A threonine near the start of a helix marks this site on a SiaC family regulatory phosphoprotein domain-containing protein from Persicobacteraceae. The binder is a nanobody, numbered sequentially along its chain. All structures and binding changes here come from computation, not from the lab.

Target: MNDFYLKATAKTPEVRFESESGNFLFEGRSILENSVDFYKPLNEWLDSFLEVPTPKIHMDVKFEYFNTSSSKCLVEILRKLEKAHMSGKTKVHVDWYYEEEDEDMLDSGEDFRQIVNFPVQLCMMDDNY

Starting nanobody: QVQLVESGGGLVQAGGSLRLSCAASGSISDFLFMGWYRQAPGKQRELVAVIANGGGTHYADSVEGRSTISSDNAKNTVYLQLSSLKPEDTAVYYCNAIRLAPDGSGILLIYWGQGTQVTVSS

Here is the predicted structure of the unmutated complex.
């Protein structure tokens, strides 16, 4: 199956989900009032991918910011990954990135780590870039 | 501020059944997910079952086929029915709930109960 790719905009993140590697990326801002329509094609792609997933899935989450409706969509995506992980079809690992000063993003990553049944690593971003 | 109170734990013989209940102090229709986790002695907490607001469920392999998670919105209660209990099901069982903060910030609010002990004797 083809990879899923969306280019970032001012209000929507870059999304790159690679079907052969199982490397997944969210990066940027997710601030649309109606995030359901934005994430719908990704959820459809993910449902197909998870029928026969790669042996491992590695997701990088590099949000600068995400709003209420995006949080709902993100939790729903993570629960799909969790179901596949718990069934033994794949092994999921998430790296959750946050900037040093962004306590809200760090706290969000801690919350997700507590509720999902796969590893979530909290990764502070380096100022050198 | 939401409180979750578990009940229904206890001592049961292998092959028996239990129904765990989790009563919420507020409306459960506002949660995205509710679920049950368990922690056996010397082990990390693990997910047992999850129910989404829309009714979708999923289960750990270790309880698939012998457990049912359900909700009663009128009673603000989520249930976990466990059957064919095994000694390895012995654990403290925790109720969990996840909602979005009502202020529109996108922050998740995560609530945990204090746990109920299930002990399965051989």
């Amino acid at each position: 199956m083809n990879d899923f790719y969306l280019k970032a905009t001012a209000k929507t993140p870059e999304v790159r989900f690679e079907s052969e590697s199982g490397n997944f990326l969210f990066e940027g801002r997710s601030i649309l009032e109606n995030s359901v329509d934005f994430y719908k094609p990704l959820n459809e792609w993910l449902d197909s991918f998870l029928e026969v997933p790669t042996p491992k899935i590695h997701m990088d989450v590099k949000f600068e910011y995400f709003n209420t409706s995006s949080s709902k969509c993100l939790v729903e995506i993570l629960r799909k990954l969790e179901k596949a992980h718990m069934s033994g079809k794949t092994k999921v690992h998430v790296d959750w990135y946050y900037e040093e000063e962004d306590e809200d993003m760090l706290d969000s990553g801690e919350d997700f780590r507590q509720i999902v049944n796969f590893p979530v690593q909290l990764c502070m971003m380096d100022d050198n870039y | 501020q939401v409180q979750l109170v578990e009940s229904g734990g206890g001592l049961v013989q292998a092959g028996g059944s239990l129904r765990l209940s989790c009563a919420a102090s507020g409306s459960i229709s506002d949660f995205l997910f509710m679920g049950w986790y368990r922690q056996a002695p010397g082990k990390q907490r693990e997910l047992v079952a999850v129910i989404a607001n829309g009714g979708g469920t999923h289960y750990a392999d270790s309880v698939e086929g012998r457990s049912t998670i359900s909700s009663d919105n009128a009673k603000n209660t989520v249930y976990l029915q466990l059957s064919s209990l095994k000694p390895e099901d012995t654990a403290v069982y925790y109720c969990n709930a996840i909602r979005l903060a009502p202020d529109g910030s996108g922050i998740l609010l995560i609530y945990w109960g204090q746990g109920t002990q299930v002990t399965v004797s051989s």

The nanobody's CDR3 loop forms backbone hydrogen bonds with that threonine, Thr68, while CDR1, CDR2 and the framework lie against neighbouring target surface. Each candidate alters the working design, initially the starting nanobody, and is compared with it. Swaps carry forward only where stated.

## Candidate 1

Problem: What happens to binding with Leu108→Lys and Ile110→Tyr in CDR3?

Solution: It is predicted to weaken. Leu108 rests on target Val75 and Phe112, and Ile110 on target Asp111 and Ile115; the candidate has no reliable pose. Charge or bulk may suit this largely hydrophobic patch poorly, but neither swap can be blamed individually.

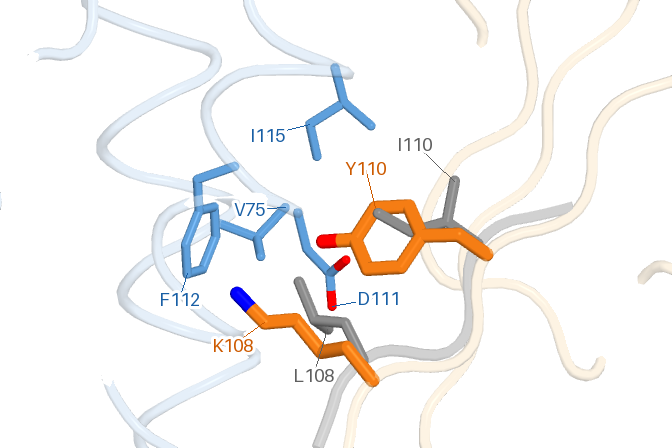
Leu108→Lys and Ile110→Tyr laid onto the earlier pose (old side chains gray, new orange), with target Val75, Asp111, Phe112 and Ile115 in blue. Each close-up shows one of several predicted models, with close polar atoms joined by dashes; the description keeps to bonds found in a majority of the models.

## Candidate 2

Problem: Does Leu108→Tyr alone weaken or strengthen binding?

Solution: It weakens predicted binding, and the model cannot place the nanobody confidently. A rigid ring may be too large for the space leucine fills against target Val75 and Phe112.

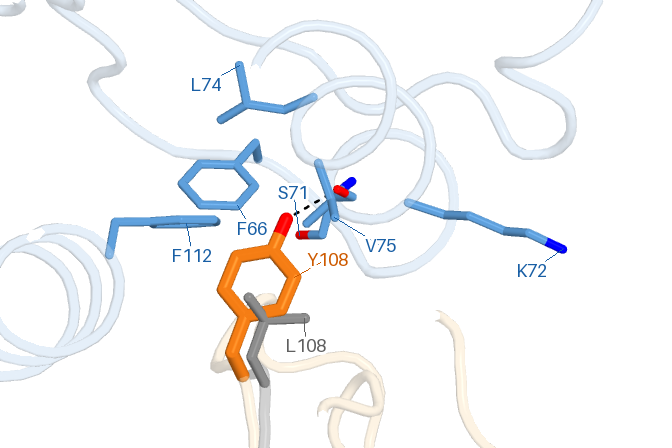
Leu108→Tyr near target Ser71, Val75 and Phe112.

## Candidate 3

Problem: Should Leu100→Thr in CDR3 go into affinity maturation?

Solution: Yes, it is expected to boost binding. Leucine touches target Thr68, whereas threonine also contacts Lys72. A smaller, polar side chain may settle more easily here. This becomes the working design.

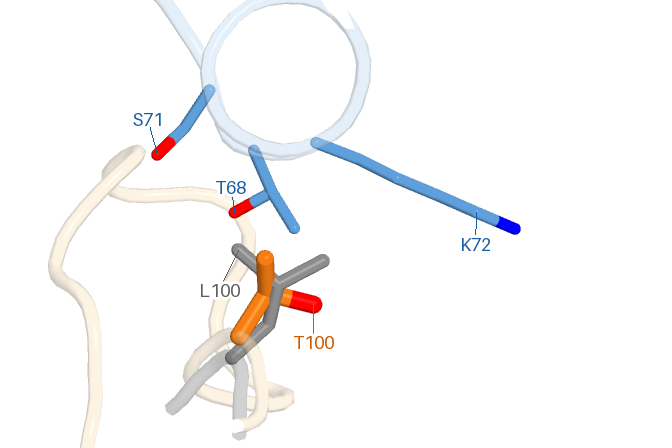
Leu100→Thr beside target Thr68, Ser71 and Lys72.

## Candidate 4

Problem: How would you rate Gly104→Asp in CDR3?

Solution: Beneficial, by prediction. Glycine's backbone hydrogen bonds to target Thr68 disappear, and aspartate only grazes Tyr65, Asn67 and Thr68. However, binder Asp103 gains a backbone bond to Thr68 and binder Leu108 gains contact with target Val75, suggesting that the loop resettles favorably. The working design keeps Asp104.

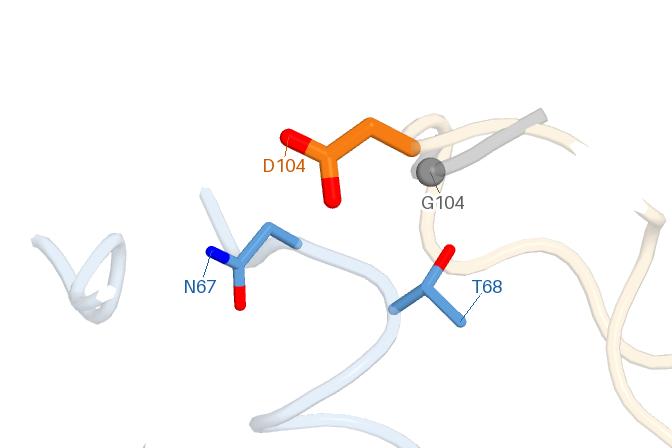
Gly104→Asp beside target Asn67 and Thr68.

## Candidate 5

Problem: What does Ser105→Asn in CDR3 do to affinity?

Solution: It reduces computed affinity. Either residue bonds to target Thr68 through its backbone. Binder Asp104 gains a bond to Thr68, while binder Ile110 loses contact with target Gln114. This mixed exchange does not clearly explain the decline.

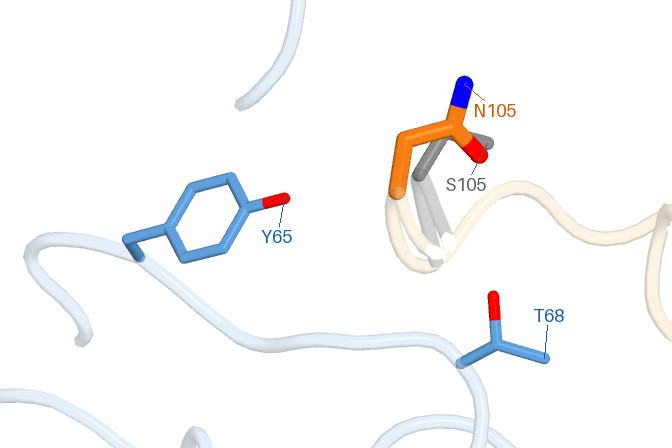
Ser105→Asn near target Tyr65 and Thr68.

## Candidate 6

Problem: Does Asp103→Glu in CDR3 strengthen binding?

Solution: No, modelled binding stays about the same. The backbone bond to target Thr68 goes, as do framework Leu47's contacts with target Glu82, Met86 and Asn117. Gains may offset this: binder Asp61 forms a salt bridge with target Lys83, and binder Phe33 meets target Lys72. Asp103 stays.

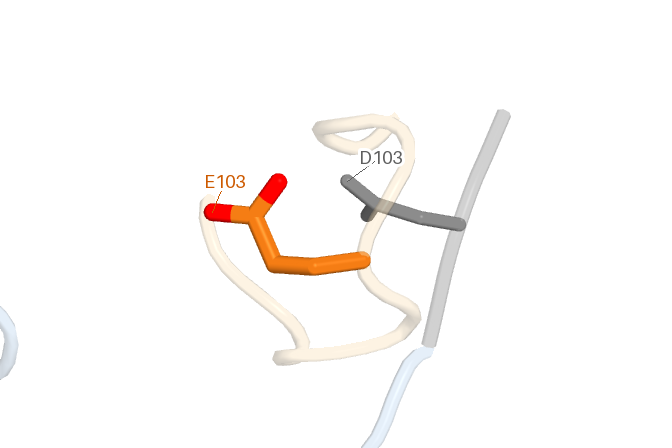
Asp103→Glu, with no target residue near enough to draw.

## Candidate 7

Problem: What happens to binding with Ser105→Ala and Leu108→Ala?

Solution: It is predicted to get much weaker, with no dependable pose. Ser105 bonds to target Thr68 through backbone atoms that alanine retains, whereas alanine could hardly cover target Val75, Asp111 and Phe112 as Leu108 does. Lost packing is plausible, though the swaps are not separated.

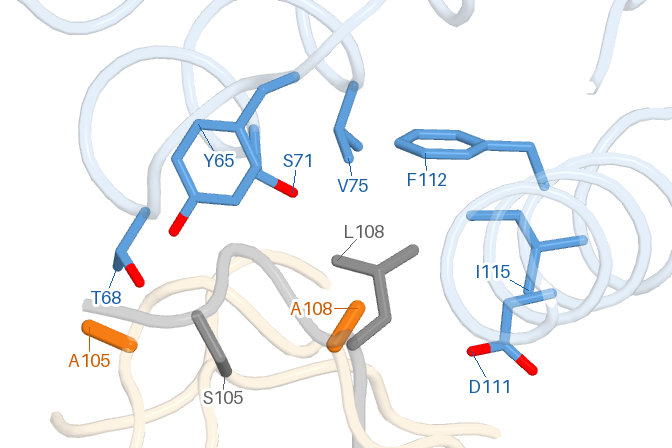
Ser105→Ala and Leu108→Ala laid onto the earlier pose, near target Thr68, Val75 and Phe112.

## Candidate 8

Problem: Does Leu32→Phe in CDR1 weaken or strengthen binding?

Solution: It weakens binding in the model. The ring keeps leucine's contact with target Lys72 and adds Val75. Meanwhile, binder Ser105 loses its bond to target Thr68 as binder Asp104 gains bonds there. The extra bulk may disturb CDR3.

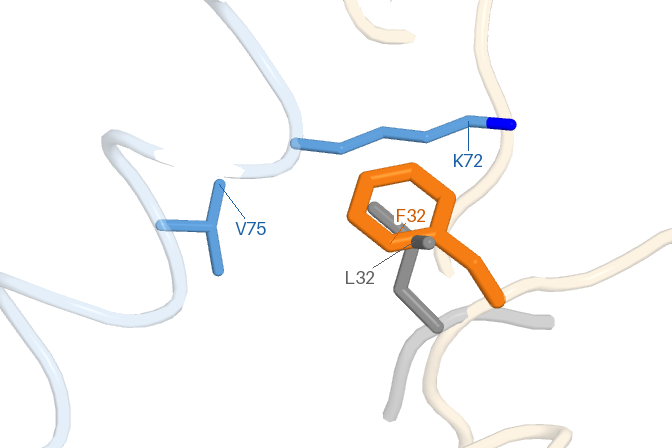
Leu32→Phe against target Lys72 and Val75.

## Candidate 9

Problem: Should the reversal Thr100→Leu go into affinity maturation?

Solution: Not alone; it is expected to undermine binding severely. Threonine lies against target Thr68 and Lys72, while the leucine version yields no trustworthy pose. Since the starting nanobody accommodates leucine, its fit probably depends on the rest of the loop, which now includes Asp104.

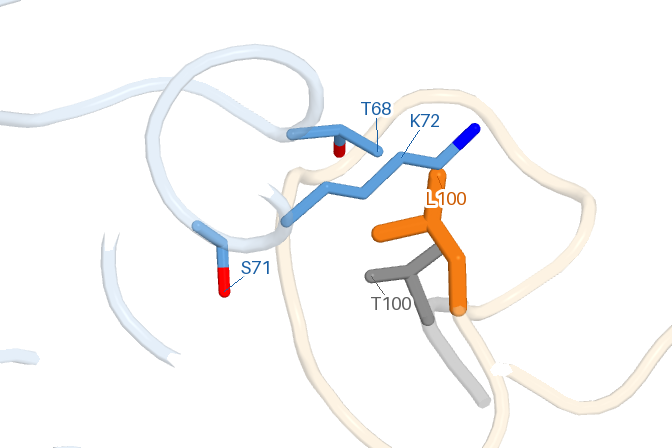
Thr100→Leu laid onto the earlier pose, near target Thr68, Ser71 and Lys72.

## Candidate 10

Problem: How would you rate Asp103→Asn together with Ile110→Phe?

Solution: Very harmful, by prediction. Asn103 lacks aspartate's backbone bond to target Thr68. Phe110 keeps target Asp111 and Ile115 but trades Gln114 for Phe112. Despite new hydrogen bonds elsewhere, binder Phe33 loses its packing on target Arg79, and binder Leu47 leaves target Met86 and Asn117. The ring may shift the nanobody, but either swap could contribute.

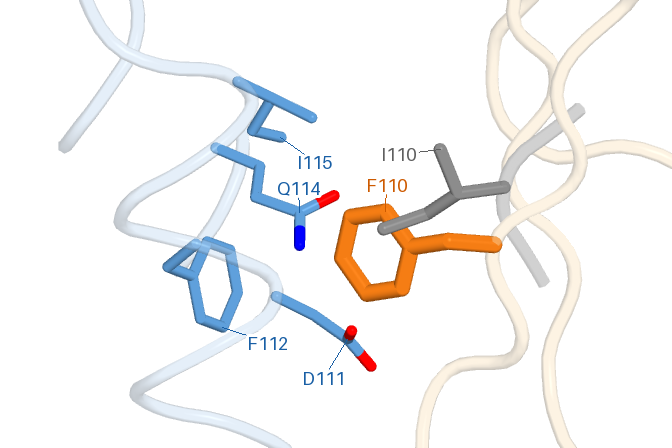
Ile110→Phe among target Asp111, Phe112, Gln114 and Ile115.

## Candidate 11

Problem: What do His58→Trp in CDR2 and Ala101→Ile in CDR3 do to affinity?

Solution: They reduce predicted affinity sharply, leaving the pose uncertain. His58 lies against target Arg79 and Lys83 and hydrogen-bonds to Glu82, while Ala101 only brushes target Thr68. Tryptophan may not fit histidine's polar niche, although isoleucine could also upset CDR3.

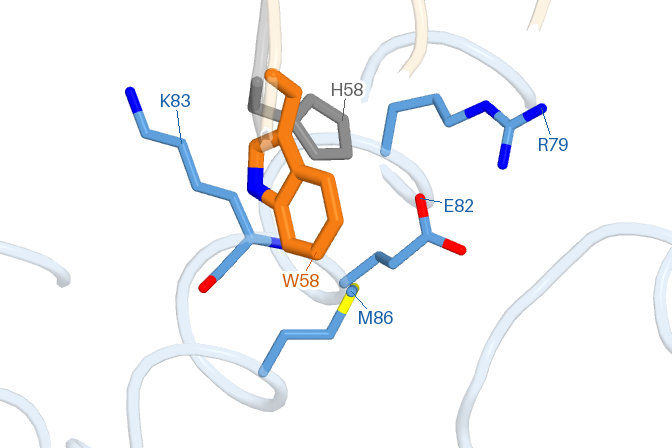
His58→Trp laid onto the earlier pose, near target Arg79, Glu82, Lys83 and Met86.

## Candidate 12

Problem: Does Ile110→Asn strengthen binding?

Solution: No, computed binding gets much weaker, and no convincing pose emerges. Isoleucine covers target Asp111, Gln114 and Ile115. Asparagine is similar in size but polar, suggesting that this position needs hydrophobic packing.

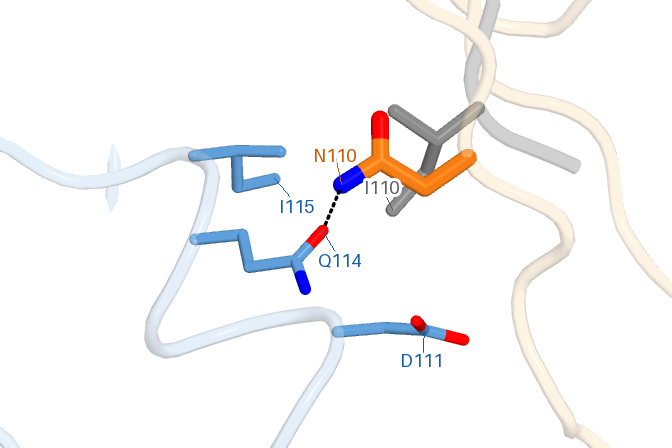
Ile110→Asn near target Asp111, Gln114 and Ile115.

## Candidate 13

Problem: What happens to binding with Ala101→Pro and Leu108→Val?

Solution: It is predicted to weaken. Proline, like alanine, hardly meets target Thr68. Valine keeps target Phe112 but loses Val75 and Asp111. It may be too short, or proline may constrain the loop unfavorably.

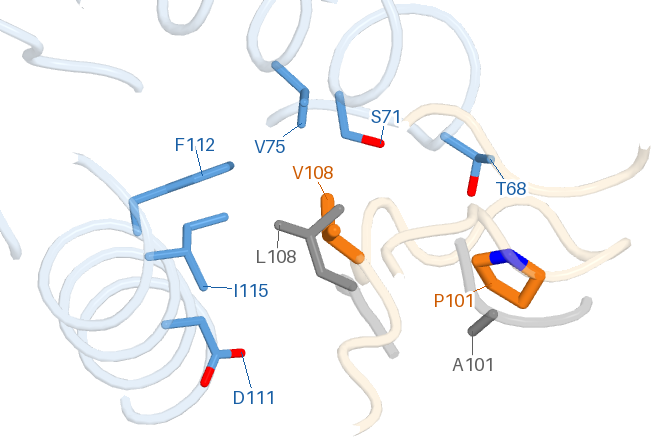
Ala101→Pro and Leu108→Val near target Thr68, Val75, Asp111 and Phe112.

## Candidate 14

Problem: Does Thr100→Pro weaken or strengthen binding?

Solution: It greatly weakens modelled binding, with no reliable placement. Proline restricts the backbone and removes its amide hydrogen, which may distort the loop where threonine meets target Thr68 and Lys72.

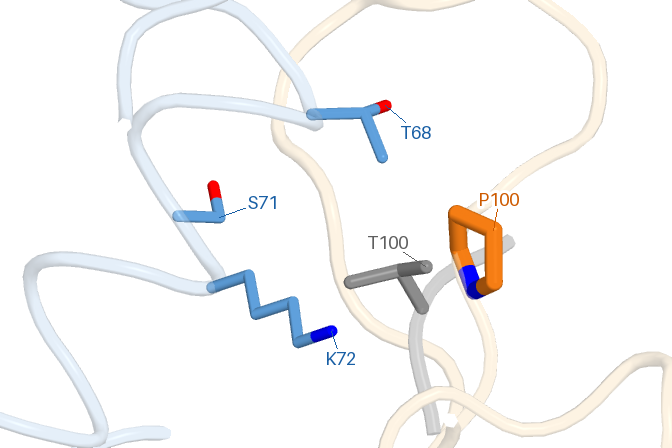
Thr100→Pro near target Thr68, Ser71 and Lys72.

## Candidate 15

Problem: Should Thr100→Leu with Leu108→Ile go into affinity maturation?

Solution: Yes, the pair is expected to boost binding greatly. Leu100 retains target Thr68 and Lys72; Ile108 keeps Asp111 and Phe112 but gives up Val75. Binder Leu47 gains a backbone bond to target Asn117, and binder Val50 leaves target Arg79.

Candidate 9 differs only at position 108, so isoleucine makes the difference when Leu100 is present. The contacts do not show why; branching nearer the backbone may shape the loop to accommodate leucine. Both swaps enter the working design.

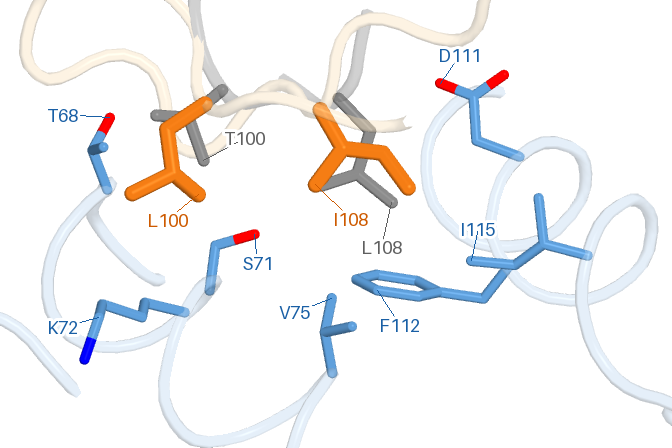
Thr100→Leu and Leu108→Ile near target Thr68, Lys72, Asp111 and Phe112.

## Candidate 16

Problem: How would you rate Ala52→Gly with His58→Phe, both in CDR2?

Solution: Very harmful, by prediction, and the nanobody adopts a different pose. Ala52 has no consistent contact, while Gly52 skims target Leu6. Phe58 lies on target Glu44, Trp45 and Ser48, far from histidine's partners Arg79, Glu82, Lys83 and Met86. Phenylalanine cannot make histidine's bond to Glu82, which may matter, as may glycine's flexibility.

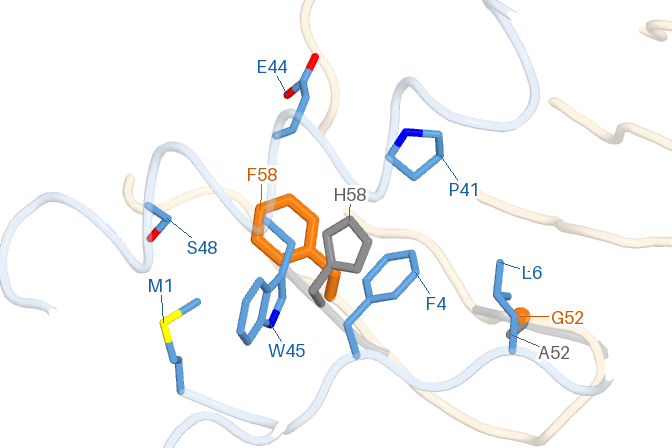
Ala52→Gly and His58→Phe, with the old binder laid onto the new pose near target Leu6, Glu44, Trp45 and Ser48.

## What the target asks of a binder

Candidate 15 is the best design, with a confidently modelled interface and far stronger predicted binding than the start. Its net changes are Gly104→Asp and Leu108→Ile.

Final nanobody: QVQLVESGGGLVQAGGSLRLSCAASGSISDFLFMGWYRQAPGKQRELVAVIANGGGTHYADSVEGRSTISSDNAKNTVYLQLSSLKPEDTAVYYCNAIRLAPDDSGIILIYWGQGTQVTVSS

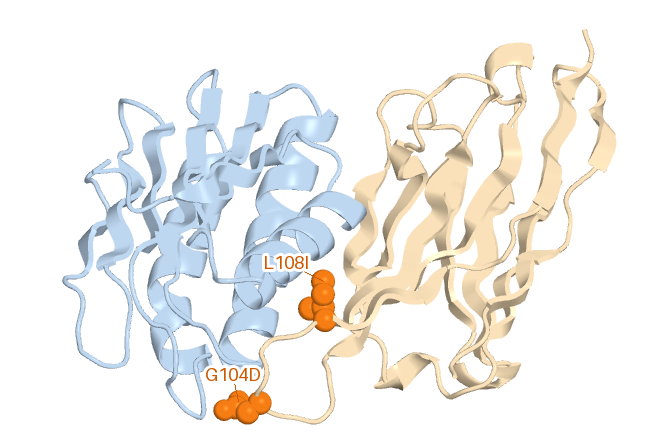
The final complex, with the target pale blue, the binder pale orange and side chains differing from the start as orange spheres.

The predictions favor a CDR3 that surrounds target Thr68 with hydrogen bonds, from the backbones of Asp103, Ser105 and Gly106 and from Asp104. They favor medium-sized aliphatic side chains on the target's Asp111–Ile115 patch, with isoleucine at binder positions 108 and 110. Position 100 depends on context: threonine does better alongside Leu108, while leucine does well with Ile108.

Elsewhere, the favored design keeps Leu32 and Phe33 along target Lys72, Val75 and Arg79, and His58 bonded to target Glu82. Framework Tyr37, Leu47 and Trp112 engage target Ile115, Asn117 and Gln114, respectively.

The predictions argue against tyrosine at binder position 108, asparagine at 105 or 110, proline at 100 and phenylalanine at 32. Small or charged residues at 108, rings at 110 and replacements for His58 also look unpromising, though each is tested only alongside another swap.